Designing a small binder for the phosphocarrier protein HPr

Let us begin with a phenylalanine. It sits on a helix of our target, the bacterial phosphocarrier protein HPr, and offers its greasy ring to a 93-residue minibinder. Every structure here is computed, and every effect on binding is a prediction rather than a measurement.

Here is the target: MRRFTYIVTDEMGIHARPAGALAREARKYSSRVTISAKGASKSAKDVFGLLGMGITRGMEITVSCEGPDEKQAAQELESFMERNL

And here is the starting binder: QGLMTEEEAEELIDLMVETFEEAEDEDAEEKAAIKFLKTLFKENPENYRRARDVFDEGKGKMSPEMRDKIGKVLEKAVEEAEKELKKEAKKKQ

Predicted structure:
């Protein structure tokens, strides 16, 4: 398992565009990718569940990657979030 | 307040198309979409009109099957939102 935290900087939080982009990026990896915030956890590949979490600017999220490519997934997803969130 | 822009509505419709086209479990994705949209439409009923207008303008990039699916998802979500709003109004009497 690989895990990192990220503080969302997008003014709109995780809205439809970045949620879709995140899900597409996460789907590149075989690993299970879990987003945790506000006491809830959802798969990053579950875009509507992610949108329903109500993640806003300034909120800290935890990203967990578990699977055969977990190291690559966590590294690439952290970079992705820095560029897009 | 709580009202998505026309651009945000376009993004949401595009997201629904992409997600349902690539879904491993279409029923699960449809249920998740309905649940999210219900909350969105309860927050501001104008969000349904905006999503519906974007959808109706004939995003010509979707198949007839996808158009039917998204239309049904939108209708089911707004029906559920309206039912919940009516229930909540009766409780406040």

That phenylalanine is the target's F48. Around it gather M16 and T19 from the binder's first helix and A32, A33 and F36 from its second. The first helix also reaches the target's M12, A16, R17, R24 and V47. Each round edits the baseline, the best design so far, which is at first this starting binder.

Round one is E8Q/E29H/A32V. The binder's E8 rests on the target's M12, E29 sits near the like charge of D46, and A32 touches F48. Predicted binding is much weaker. V32 still meets F48, but Q8 and H29 only graze the target. Removing an apparent repulsion is not enough here, though we cannot say which edit does the damage.

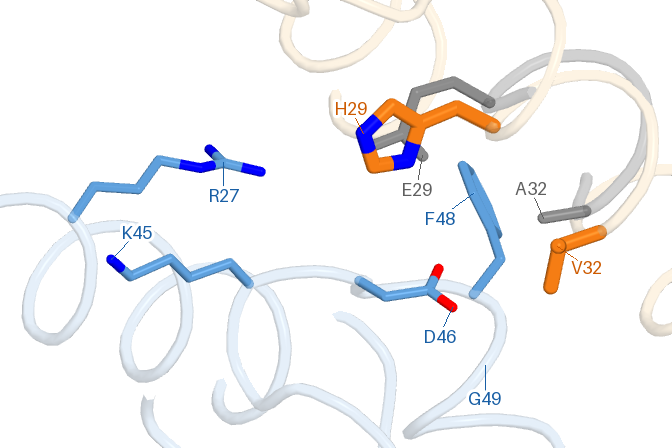
A32V and E29H near the target's D46, F48 and G49, with old side chains gray, new ones orange and target residues blue. These views use one predicted model apiece and draw its polar contacts as dashes; only those that persist from model to model count as bonds in the text.

Round two, E29M/A33I/F36K, replaces that same glutamate, an alanine against F48, and a ring lying on the target's F48 and L51. Again predicted binding is far weaker, and the binder has no reliable placement. A charged lysine on a hydrophobic patch is a plausible culprit.

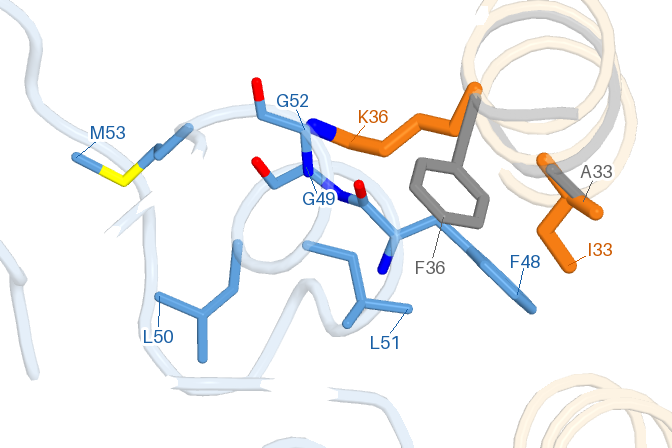
F36K and A33I, laid onto the earlier pose, near the target's F48, L51 and G52.

Next comes L12Y, at a first-helix leucine that only brushes the target's A16 and F48. Predicted binding weakens. Yet the tyrosine settles against A16 and L51, and the binder's L15 gains F48. The contacts do not explain the loss, and they remind us that more touching need not mean a better fit.

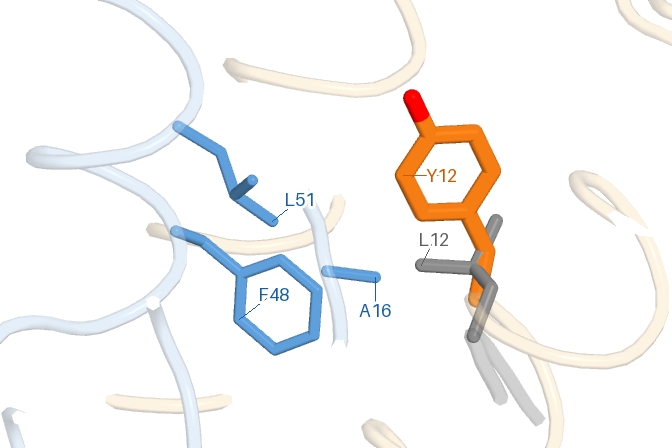
L12Y beside the target's A16, F48 and L51.

Round four is L12A/E18R/A32R/A33L. Besides that leucine, it changes E18, which forms a salt bridge with the target's R24, and both alanines against F48. The result is much weaker predicted binding, with no dependable pose. Arginine may be repelled by R24, and the larger side chains may crowd F48.

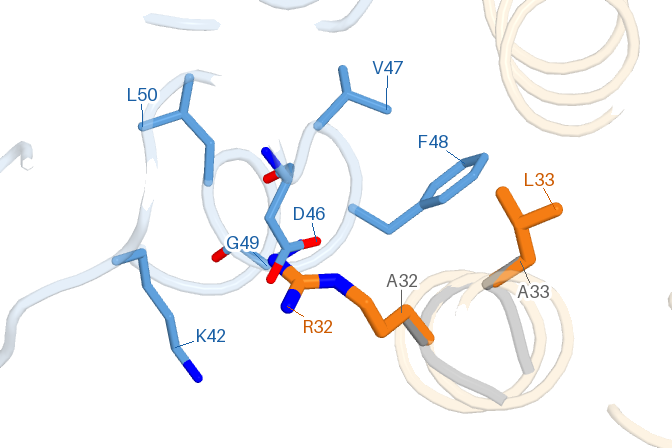
A32R and A33L, laid onto the earlier pose, near the target's D46, F48 and G49.

Now F36W enlarges the ring that lies on the target's F48 and L51. Predicted binding is weaker. Tryptophan keeps both partners, and the binder's L15 picks up F48, so no lost contact accounts for it. Perhaps phenylalanine simply matches the shape of this patch better.

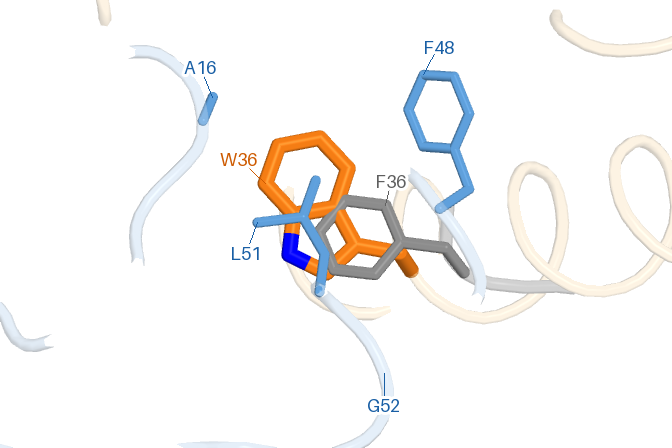
F36W beside the target's F48, L51 and G52.

Round six tries A33I alone, at an alanine touching the target's F48. This gives weaker predicted binding. Isoleucine still meets F48, now joined by the binder's L12 and L15, while its T19 loses the target's V47. In this setting, the extra bulk seems to rearrange the packing unhelpfully.

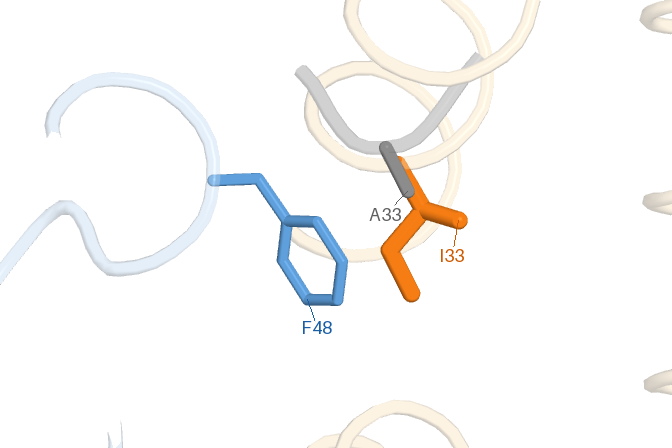
A33I against the target's F48.

Round seven is T5P/A32S/T39K. Neither threonine, one in the opening loop and one on the second helix, has a steady target contact, while A32 touches F48. Predicted binding is stronger, and this becomes the baseline. S32 hydrogen-bonds to the target's D46, and K39 to the backbone of G52, while P5 has no lasting partner. The binder's E11 also gains a hydrogen bond to the R17 backbone, and E29 a salt bridge with R27. Polar bonds at the rim of the hydrophobic patch probably help, but the credit belongs to the set.

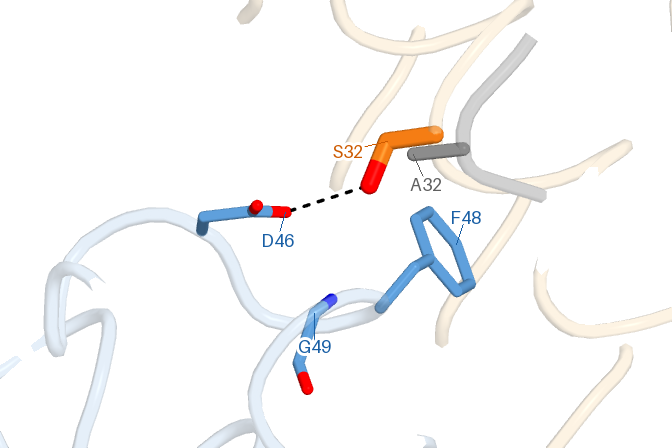
A32S near the target's D46, F48 and G49.

From there we try E8I/E11F/L12M/S32A. E8 and L12 touch the target only lightly, E11 hydrogen-bonds to its H15 and R17 backbone, and S32 to D46. Predicted binding becomes far weaker. The pose shifts, with F11 on A16, M12 and A32 of the binder on F48, and K39 no longer bonded to G52. New contacts appear elsewhere, but apparently cannot replace the polar bonds given up.

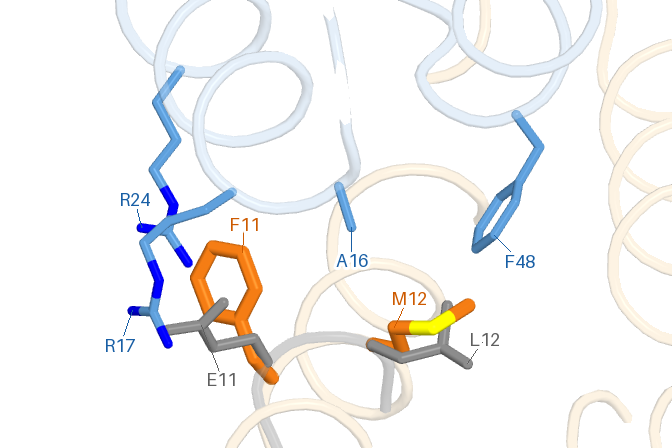
E11F and L12M, with the old binder laid onto the new pose, near the target's A16, R17 and F48.

Round nine, E11D, shortens that glutamate at the target's H15 and R17 by one carbon. Predicted binding strengthens, and we carry the edit forward. D11 forms a salt bridge with R17. The binder's E8 now hydrogen-bonds to H15 and the A16 backbone, and P5 rests on the target's M12, although E29 loses R27. The shorter acid seems to serve the arginine while leaving the histidine to E8.

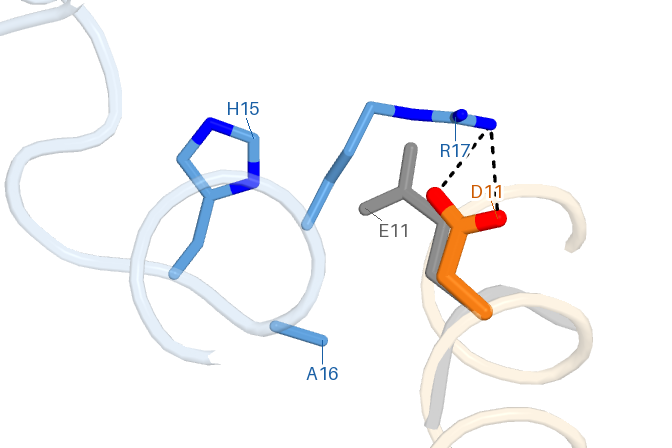
E11D beside the target's H15, A16 and R17.

Round ten is E8Y/D11E/T19M/A33M. It changes both of those acids, at the target's H15 and R17, and two small residues against F48. We get much weaker predicted binding. Both methionines reach F48, but Y8 lies on H15 and A16 without the hydrogen bonds, and E11 turns to H15 instead of bridging to R17. Undoing that polar arrangement is a likely cost.

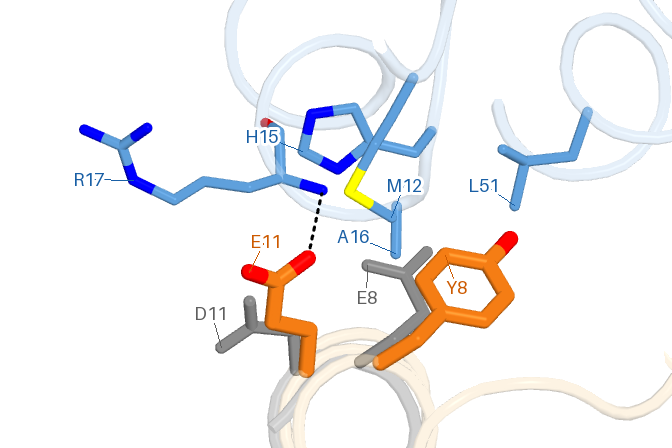
E8Y and D11E near the target's M12, H15, A16 and R17.

Then comes G2N, in the binder's opening loop, where glycine has no steady target contact. Predicted binding is essentially unchanged, and the baseline stays. Asparagine finds no partner either, which probably explains the indifference.

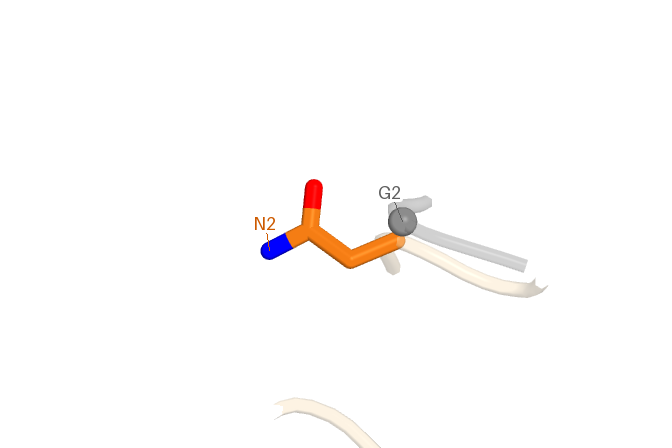
G2N, with no target residue close enough to be drawn.

Round twelve, D11S/E18M/E29D, alters the acids paired with the target's R17 and R24, plus the one near D46. Predicted binding is far weaker. S11 and D29 make only glancing contact, and M18 nothing steady. Both salt bridges are gone, the likeliest reason, since neutral side chains cannot offset the arginines' charge.

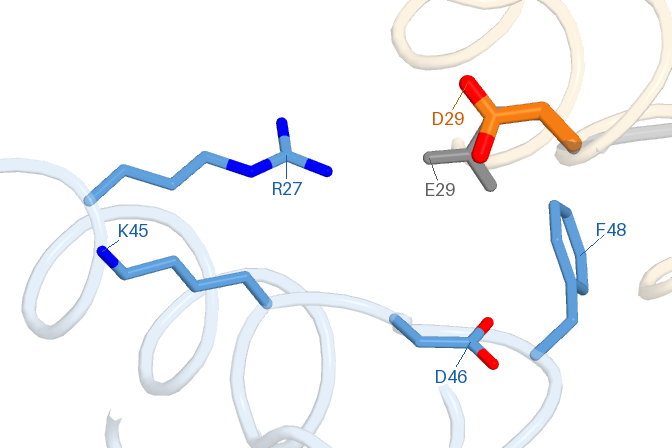
E29D near the target's R27, D46 and F48.

In round thirteen we have E8Q/L15F/E18I/F36T. E8 bonds to the target's H15 and A16, L15 lies on A16 and V47, E18 pairs with R24, and F36 covers F48 and L51. Much weaker predicted binding follows, without a trustworthy pose. Polar and hydrophobic anchors are disturbed together, so we cannot apportion blame.

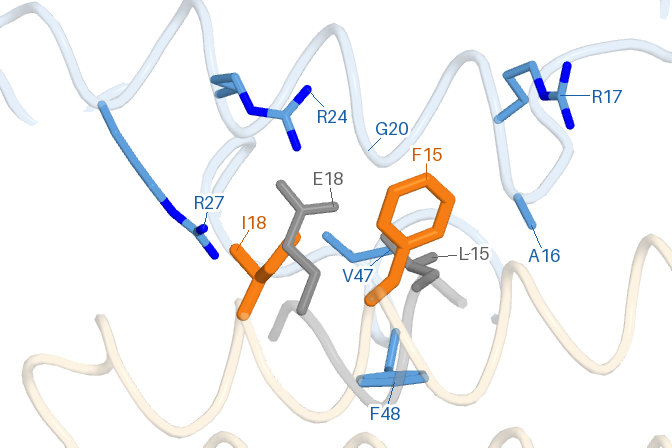
L15F and E18I near the target's A16, R24 and V47.

Round fourteen is E8I/E18R/A33K/F36Y, revisiting the acids at the target's H15 and R24 and two residues on F48. Predicted binding comes out far weaker. K33 and Y36 still lie on F48, but I8 merely grazes the target's M12, and R18 faces the like charge of R24. The binder's S32 also loses a hydrogen bond to the G49 backbone. Turning an attraction into a repulsion probably contributes.

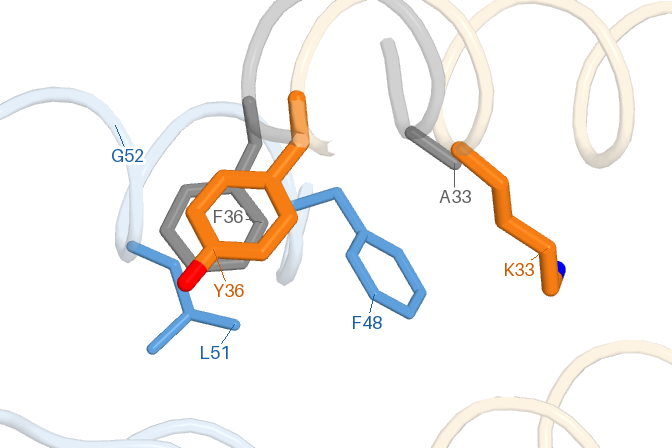
F36Y and A33K beside the target's F48, L51 and G52.

Round fifteen brings E24K/A33I/L37T/A77G. A33 touches the target's F48; the others, in a loop and the second and fourth helices, have no steady target contact. Predicted binding is stronger, so all four enter the baseline. I33 lies on F48, the binder's T19 leaves it, and the other new residues stay off the target. The contacts offer no clear explanation. Remember that A33I alone weakened predicted binding earlier: either its surroundings now suit it, or the other edits outweigh it.

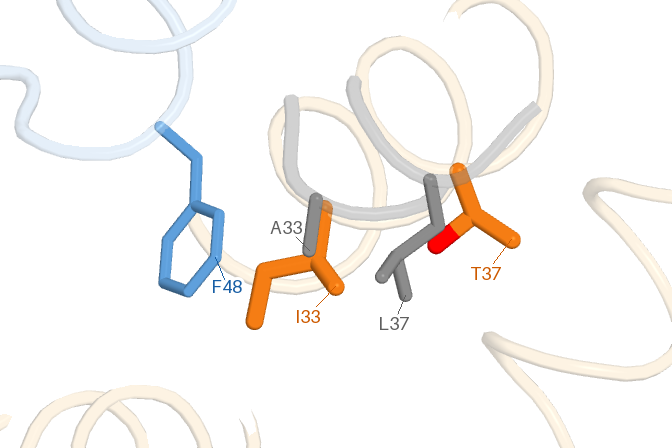
A33I and L37T, with the target's F48.

Next is E8A/E22T/E29D/F36L. E8 bonds to the target's H15 and A16, E22 skims R27, E29 neighbors D46, and F36 covers F48 and L51. The variant has far weaker predicted binding and no credible placement. Losing both the hydrogen bonds of E8 and the aromatic ring may be too much.

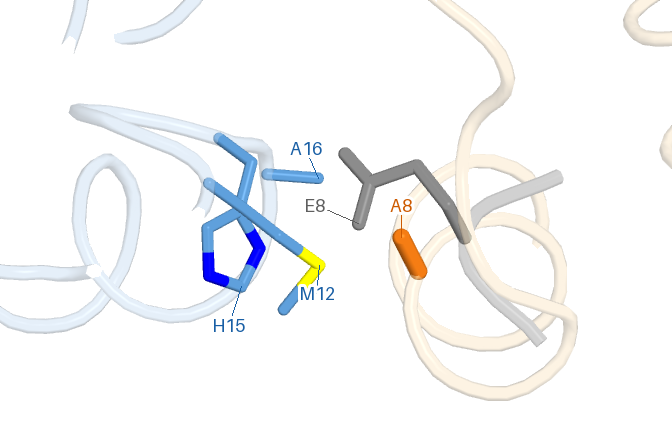
E8A near the target's M12, H15 and A16.

Round seventeen is P5S/D11E/K35A/K87E. P5 rests on the target's M12, D11 pairs with R17, K35 sits near the like charge of K42, and K87 has no steady partner. Predicted binding is weaker. E11 keeps the salt bridge, but S5 leaves M12, and the binder's E8 loses its hydrogen bonds to H15 and A16. That fits the idea that aspartate at 11 helps position E8, although the proline may matter too.

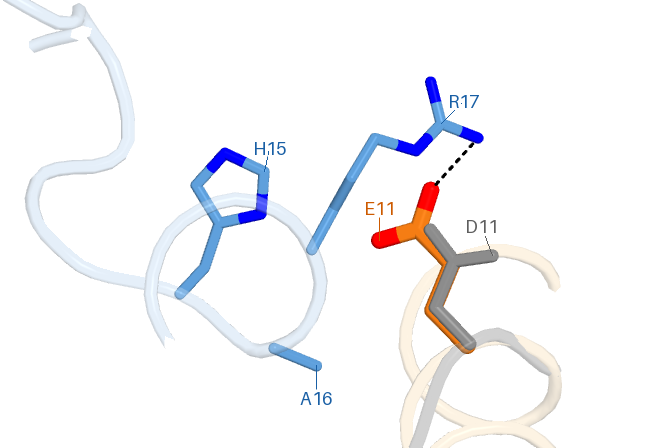
D11E beside the target's H15, A16 and R17.

The best design, then, comes from round fifteen, and its predicted binding is far stronger than at the start. It carries T5P/E11D/E24K/A32S/A33I/L37T/T39K/A77G, and its interface is modelled with confidence.

Here is its sequence: QGLMPEEEAEDLIDLMVETFEEAKDEDAEEKSIIKFTKKLFKENPENYRRARDVFDEGKGKMSPEMRDKIGKVLEKGVEEAEKELKKEAKKKQ

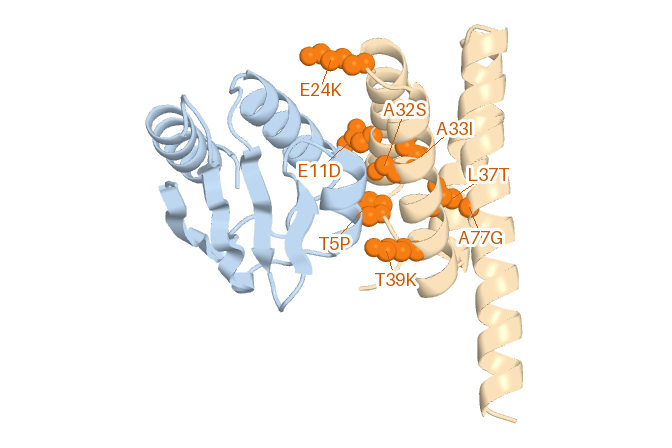
The whole final complex, with the target pale blue, the binder pale orange and side chains that differ from the start as orange spheres.

So what does this target want? The predictions favor a hydrophobic center, with the binder's L12, L15, M16, I33 and F36 covering the target's A16, V47, F48 and L51. Size matters here: tyrosine at 12 and tryptophan at 36 each weaken predicted binding, and isoleucine at 33 is favored only alongside other edits.

Around that center, they favor acids on the first helix: E8 for the target's H15 and A16 backbone, the short D11 for R17, which E7 also reaches, and E18 for R24. A small hydrogen-bonding serine at binder position 32 suits D46 and the G49 backbone. It arrives together with K39, which ends up against the target's G52, and P5, against its M12.

The predictions argue against stripping those acids, facing R24 with a positive charge, or replacing F36, though much of that evidence comes from combined edits. Nor do they reward any variant that removes the like charges at binder positions 29 and 35. They favor a snug fit around the target's F48 with its polar rim satisfied, over simply adding bulk.